Biochemist: The target is an ELMO domain-containing protein from jawed vertebrates, possibly just one domain of it.

Its sequence: MFFAQDKVFEEVFCICIQLLNKTWKEMRATQEDFDKVMQVVREQITRTLASKPTSLDVFRNKVNAMNYSEILKLRQTERMHQEETLAPPVLELRERLKPELMELIKQQRLNRLCDGTLFRKISSRRRQDKLWYCRLSPNHKVLHYGDVEERDDNPAIELLQEKIPVADIKALVTGKDCPHMKEKSTLKQNREVLDLAFSVLYDAEDYSLNFIAPTKYDFCLWTDGLNVLLGKELNSEQTKSELEILLSMEIKLRLLDLENIPIPDAAPPIPNAPSNYNFCYDYSHTEH

The starting 63-residue minibinder: MKSKEELKEILEEYVYYQMIPYIAYYKKKAEENGEDVEEVVHEAQLTVFRRSLEYLDFINEFE

Predicted structure:
Amino acid sequence: MFFAQDKVFEEVFCICIQLLNKTWKEMRATQEDFDKVMQVVREQITRTLASKPTSLDVFRNKVNAMNYSEILKLRQTERMHQEETLAPPVLELRERLKPELMELIKQQRLNRLCDGTLFRKISSRRRQDKLWYCRLSPNHKVLHYGDVEERDDNPAIELLQEKIPVADIKALVTGKDCPHMKEKSTLKQNREVLDLAFSVLYDAEDYSLNFIAPTKYDFCLWTDGLNVLLGKELNSEQTKSELEILLSMEIKLRLLDLENIPIPDAAPPIPNAPSNYNFCYDYSHTEH
Amino acid sequence: MKSKEELKEILEEYVYYQMIPYIAYYKKKAEENGEDVEEVVHEAQLTVFRRSLEYLDFINEFE
């Protein structure tokens, strides 16, 4: 990098001010977000300088391409590859913590299956859709399901009279392998429907219960939860992301020195279950 | 509108800073009560992580 001292400083300063203004707009920041915006701008500059730009024009072009969206992608990528770059003692700690954190994720999946989900039946005749509900029993031994006449988001188990013992489930299949996704069904190989299809196969006679998840989120919950019931490992992208976040927090807490932390007089409350995104506003100013 | 990645980053910071006084409290209580400090602190951490999963679930469901 070659620069005339005084002109380069002024030009770099202008580039950084322009970057700050652009990043502020991209983040839709308010005054409360100042520290967060500055962190992003510092990161943009630091990562651009690490690429060792050969001129001021190269620096300007690279730093402008490194927008807020690109920073988020890079952070995500680095989290997904965290194991590859960590020091050996930290890697060993992560491996010891993973089984317990995975168990928490598995229990969350099973709890969601116990809450149940409202599904639609897509009839091959005249495209009539009926509503049905499926939920796991609290002891995790039985899937209960039945037709529902209304959008009931929590039918009592006693109203779901059809049953499949979990012990009778032979396999979980997804996508084109599902019985209801065969070429001659009315559901045709629509890509969107195919990505939401899953089936449990039970009994030696190849009976099946067939699903079209309402959302990709519900598809993930059910396929993960059914895999837990079948004793299979979870490898969904949602599970990997959740595991990395929990590992990051646990490692930070294990490295924390609690000796100088003020001790509250009473147990601090655990925040209530989320119903909105207000938790985002409470911590927009935690920089320092 | 904040992205899912932004919300998860905010959640991680939120949970981390909320955990500190919570963990400090239960460590002190276990010492005062003559309980197994490591076990009590560990259970407190798991309680917060279960709530964190509820927040992650909420974020993932949003879209």

What is the site like?

Structural biologist: It combines target helices, bearing hydrophobic M249 and L253 and charged R112, with a long proline-rich loop. The binder lays two helices against them. All structures and binding changes here are computed, and none has been checked by measurement.

Biochemist: Does E to P at position 13, with D to M at position 57, improve recognition?

Structural biologist: No, predicted recognition worsens, so the start remains the parent, our running best. Binder D57 hydrogen-bonds to target Q108 and Y217 and forms a salt bridge with R112; methionine merely rests against them. Proline may also strain the first helix, so either swap could be responsible.

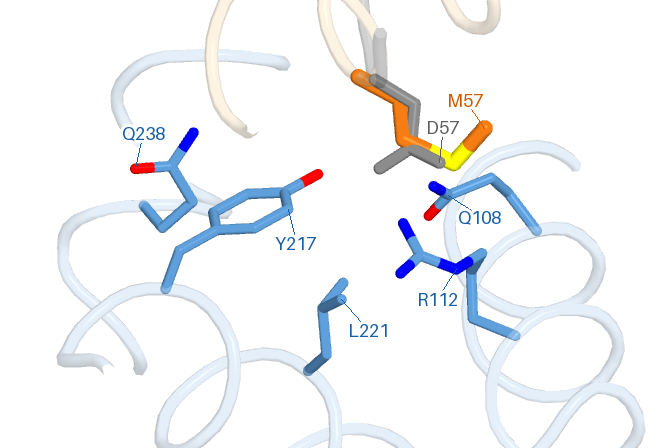
D to M at position 57, with the old side chain gray, the new one orange, and target residues including Q108, R112 and Y217 blue. Dashes in these pictures mark polar contacts in a single prediction; only those that persist from model to model count as bonds in the text.

Biochemist: What's the outcome of E to P at position 61?

Structural biologist: A large predicted reduction in binding. Binder E61 lies against target Y217, whereas this mutant cannot be placed reliably. Proline lacks a backbone amide hydrogen and may distort the second helix's end.

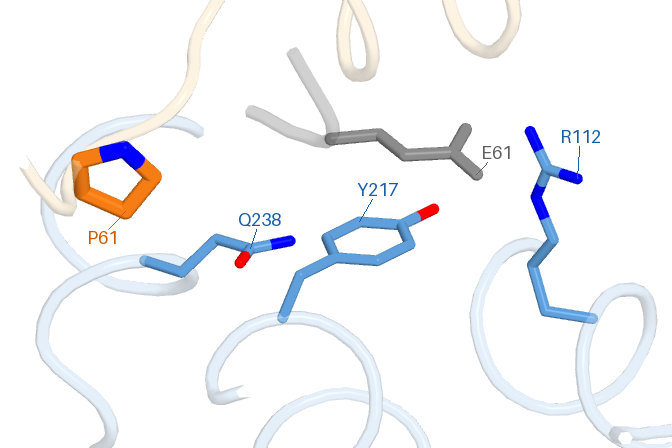
E to P at position 61, overlaid on the parent's pose near target R112, Y217 and Q238.

Biochemist: Is complex formation favoured or disfavoured by E to K at position 61?

Structural biologist: Favoured in the prediction, making this the parent. Lysine still touches target Y217 but approaches the similarly charged R112, so contacts don't explain the gain. Perhaps positive charge stabilises the helix's C-terminal end.

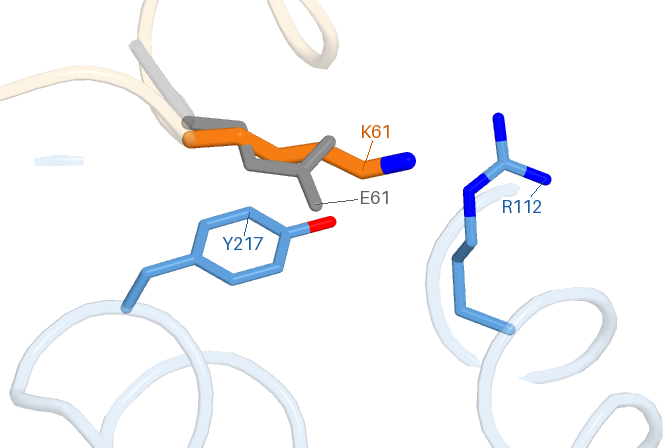
E to K at position 61, beside target R112 and Y217.

Biochemist: Does F to L at position 49, with F to N at position 62, make it bind better?

Structural biologist: Yes, predicted binding goes up, and both swaps carry forward. Leucine keeps target L246, M249 and E250 while losing L101 and L253, and binder Q45, V48 and S52 gain contacts, suggesting a closer fit. Binder N62 stays against target Y277 and adds a backbone hydrogen bond. Neither swap can take sole credit.

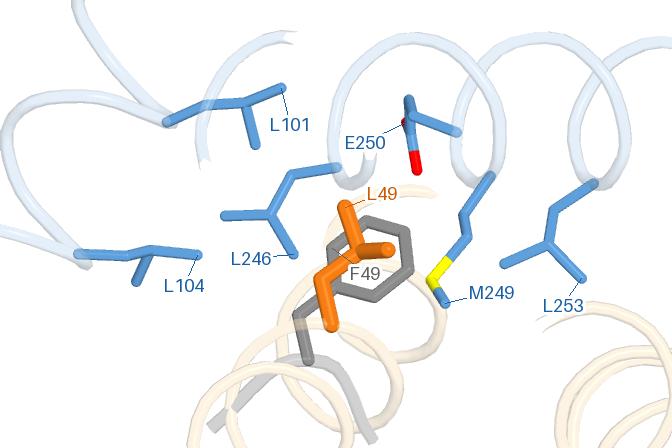
F to L at position 49, among target L246, M249, E250 and L253.

Biochemist: Does I to V at position 10 improve recognition?

Structural biologist: No, predicted recognition is unaffected, and the parent stays. Both side chains reach target C280 from the first helix, so isoleucine's extra carbon seems dispensable.

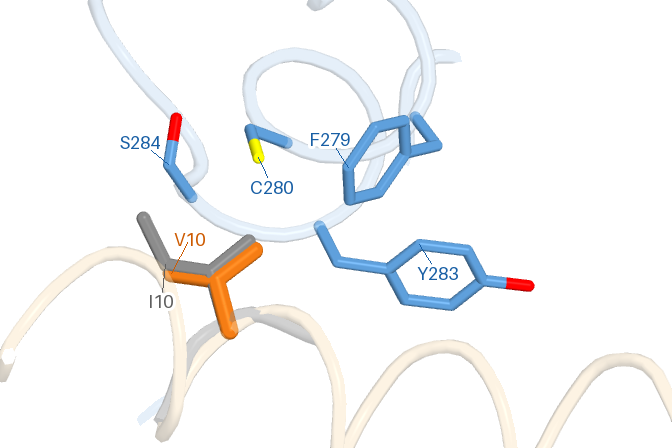
I to V at position 10 near target F279 and C280, with the parent overlaid on the mutant's pose.

Biochemist: What comes of Q to N at position 45?

Structural biologist: No meaningful shift in computed binding. The shorter amide still touches target L253 but loses E250 and the hydrogen bond to L253's backbone, which apparently add little. Glutamine stays.

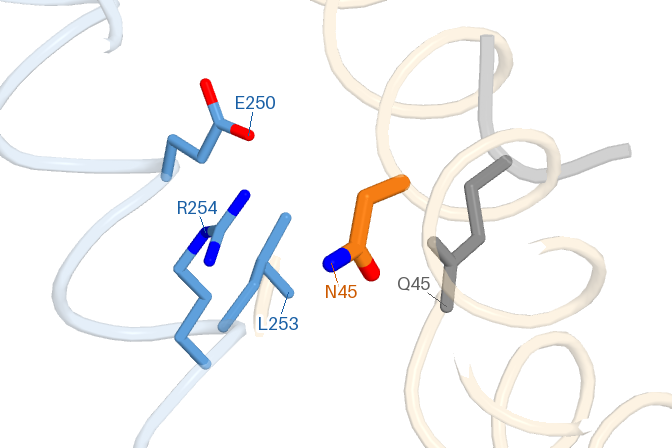
Q to N at position 45, near target E250, L253 and R254.

Biochemist: Is complex formation favoured or disfavoured by E to F at position 54?

Structural biologist: Neither, as modelled. Glutamate only grazes target P274, and the ring only skims A273 and P274, probably burying too little surface to matter.

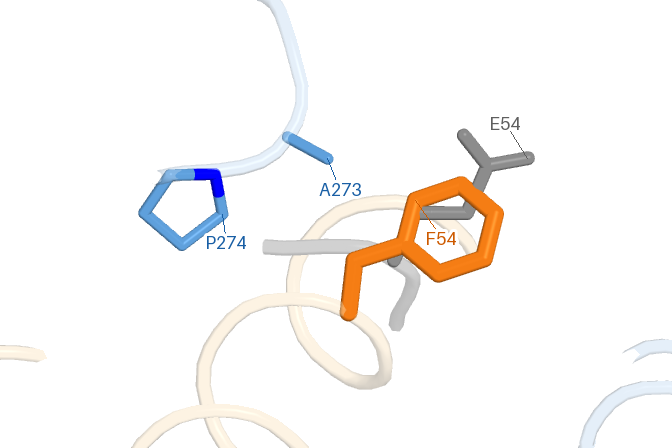
E to F at position 54, beside target A273 and P274.

Biochemist: Does Y to W at position 25, with V to M at position 48, strengthen binding?

Structural biologist: No, predicted binding stays about the same, so neither is kept. Tryptophan adds target I263 to tyrosine's loop contacts, while position 48 trades target L253 for P271. Losses along the binder's first helix may offset any gain.

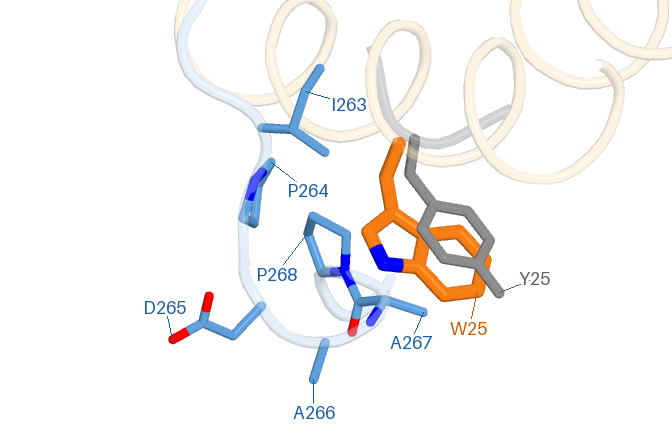
Y to W at position 25, along the target loop from I263 to P268.

Biochemist: Does Q to P at position 18 improve recognition?

Structural biologist: Yes, predicted recognition improves greatly, and this mutant becomes the parent. Glutamine has no lasting partner and proline only brushes target P271, which hardly explains it. However, contacts shift along the first helix: binder L7 moves from target Y277 and C280 to I245, binder K2 replaces I10 against target C280, and binder Y16 gains target M249. Proline may bend the helix into a better fit.

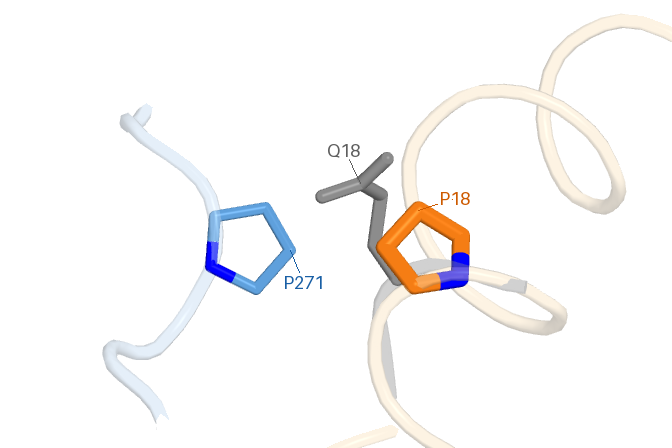
Q to P at position 18 near target P271, with the earlier binder overlaid on the mutant's pose.

Biochemist: What's the binding outcome of N to I at position 60?

Structural biologist: No real change is predicted. This second-helix position keeps target Q238 and exchanges Y217 for E242. Such polar neighbours probably offer isoleucine little, and asparagine stays.

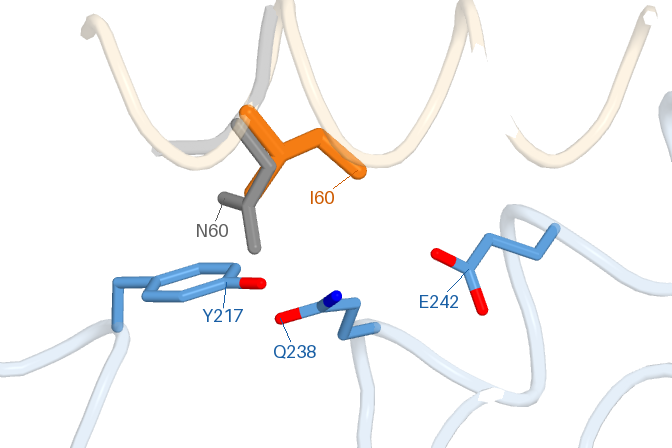
N to I at position 60, near target Y217, Q238 and E242.

Biochemist: Is the complex favoured or disfavoured by K to L at position 2 with P to E at position 21?

Structural biologist: Neither, by prediction. Leucine, near the binder's N-terminus, reaches target Y283 and S284 as well as C280, while glutamate meets target P264 as proline does. Binder H42 and E63 lose hydrogen bonds, possibly cancelling the added packing.

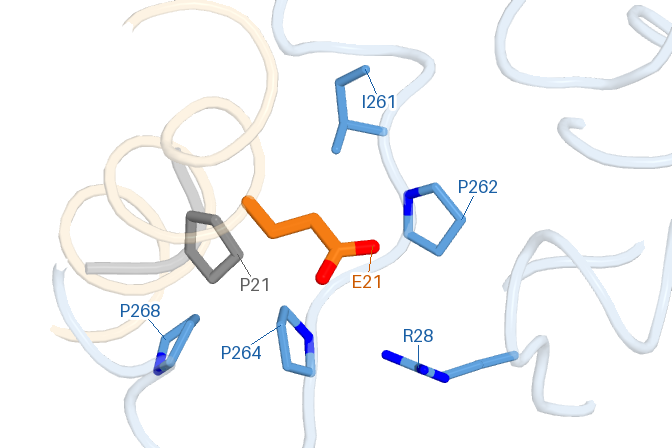
P to E at position 21, near target I261, P262 and P264.

Biochemist: Does E to I at position 63 make it bind better?

Structural biologist: No, expected binding is much the same. The binder's terminal glutamate hydrogen-bonds to target Y277, whereas isoleucine finds no consistent partner. Chain ends often fray, so that bond may be worth little.

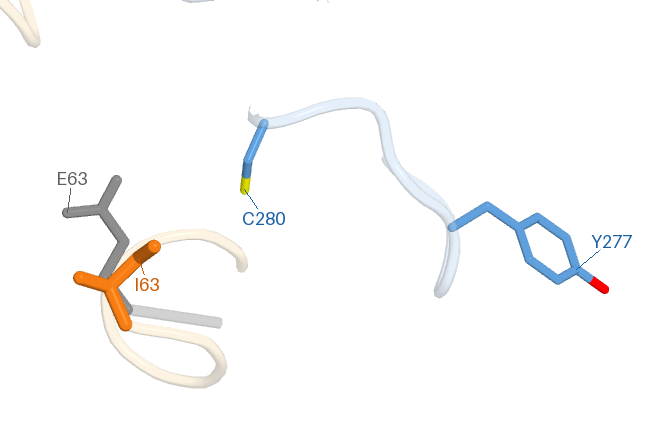
E to I at position 63, near target Y277 and C280.

Biochemist: Does E to Q at position 9, with A to R at position 24, improve recognition?

Structural biologist: No, modelled recognition is unaffected, and the parent stands. Position 9 touches target L72 either way. Alanine meets only target I261, while arginine hydrogen-bonds to the L258 and I261 backbones and pairs with E259. The cost of ordering arginine, or repulsion between binder E31 and target E259, may absorb the benefit.

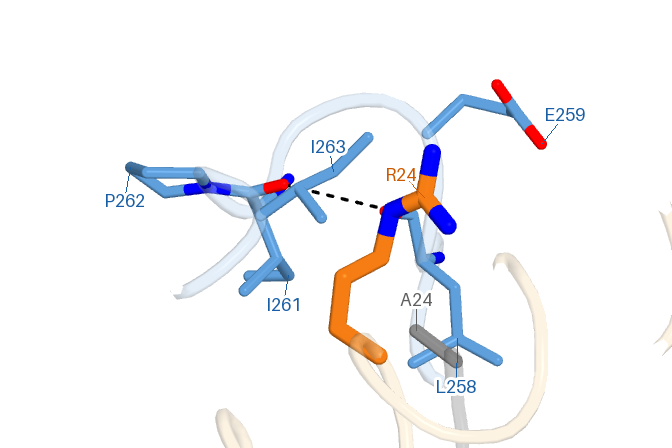
A to R at position 24, beside target L258, E259 and I261.

Biochemist: What results from E to Q at position 54 with N to E at position 62?

Structural biologist: No appreciable shift in predicted binding. Position 54 still just skims target P274. Binder positions 58, 62 and 63 lose interactions with target Y277, suggesting that ring is a minor anchor.

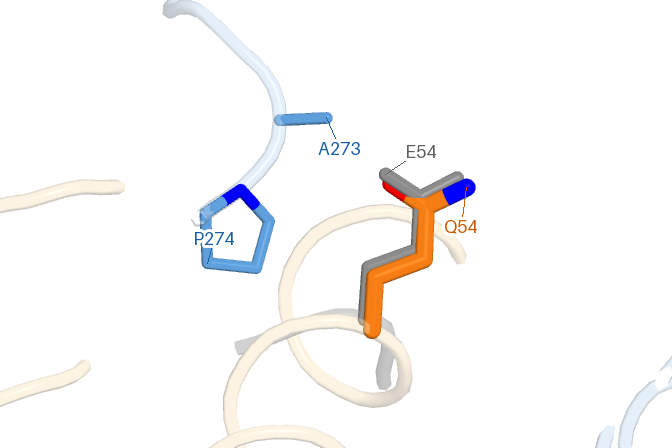
E to Q at position 54, beside target A273 and P274.

Biochemist: Is complex formation favoured or disfavoured by Y to F at position 16?

Structural biologist: Neither, as computed. Both rings lie against target M249, K252 and L253, so the hydroxyl looks unnecessary, though the parent keeps tyrosine.

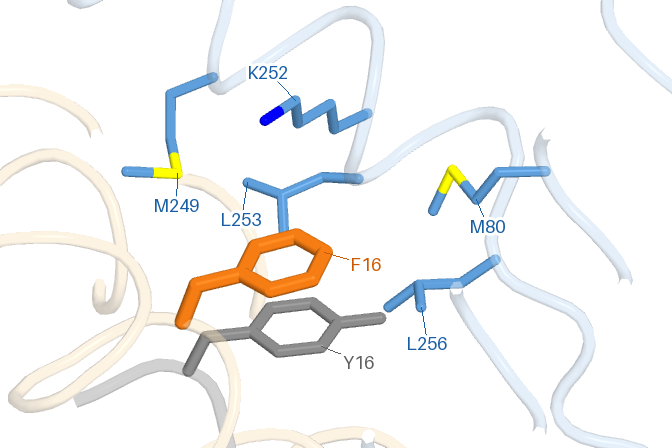
Y to F at position 16, against target M249, K252 and L253.

Biochemist: Does Y to L at position 25, with H to M at position 42, strengthen binding?

Structural biologist: No, this mutant is predicted to bind worse and is dropped. Leucine covers less of the target loop, missing P268, and methionine forfeits histidine's hydrogen bonds to target E100 and R254. Either loss could matter.

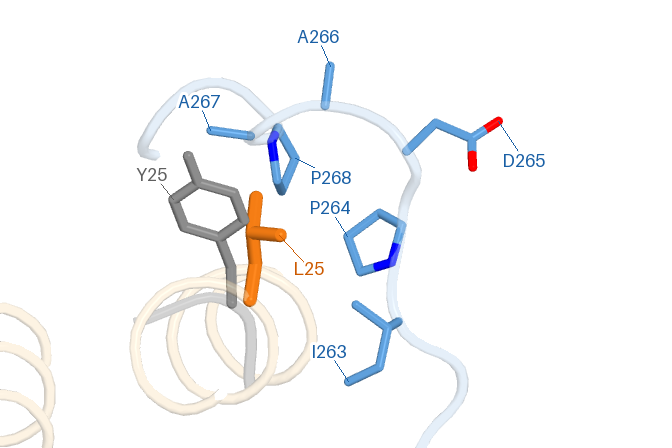
Y to L at position 25, near target P264, A266, A267 and P268.

Biochemist: Does Y to E at position 55 improve recognition?

Structural biologist: No, predicted recognition is about the same. Tyrosine hydrogen-bonds to the backbone of target N272 and leans on P274 and F279. Glutamate instead hydrogen-bonds to target Y277, which may partly compensate.

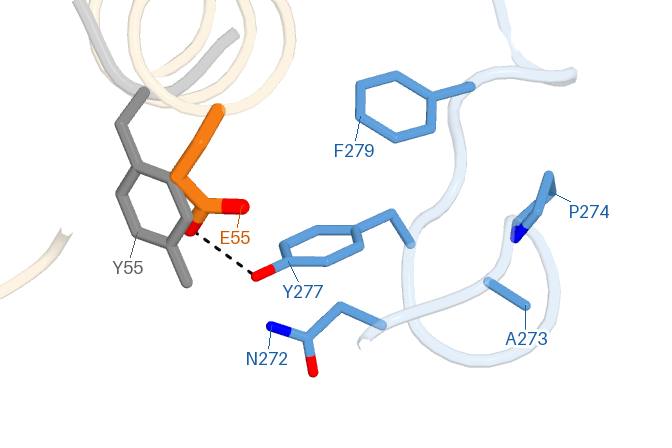
Y to E at position 55, among target N272, P274, Y277 and F279.

Biochemist: Which design ranks highest overall?

Structural biologist: The one carrying Q to P at position 18, F to L at position 49, E to K at position 61 and F to N at position 62. It is predicted to bind far better than the start, with a confidently modelled interface.

Its sequence: MKSKEELKEILEEYVYYPMIPYIAYYKKKAEENGEDVEEVVHEAQLTVLRRSLEYLDFINKNE

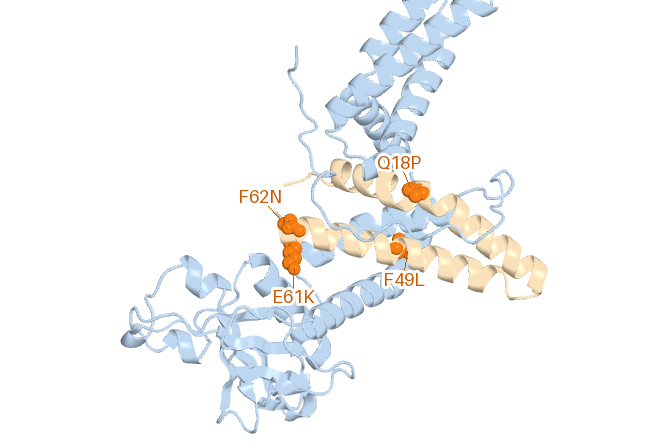
The whole final complex, with the target pale blue, the binder pale orange and side chains that differ from the start as orange spheres.

Biochemist: So what does this target want from a binder?

Structural biologist: The predictions favour hydrophobic side chains against its helices: an aromatic ring at binder position 16 and leucine at 49 by target M249 and L253, with binder L53 and L56 further along. Binder Y22, Y25 and F58 cover the target loop, and a large ring seems to suit position 25. Polar anchors complete the interface: binder D57 with target Q108, R112 and Y217, binder H42 with target E100 and R254, and binder E12 with target R79 and K252.

In the binder, they also favour proline at 18, lysine at 61, and asparagine at 62 together with leucine at 49. They argue against proline at 61, proline at 13 combined with methionine at 57, and leucine at 25 combined with methionine at 42. Extra hydrophobic bulk at positions 54, 60 or 63 brings no predicted gain.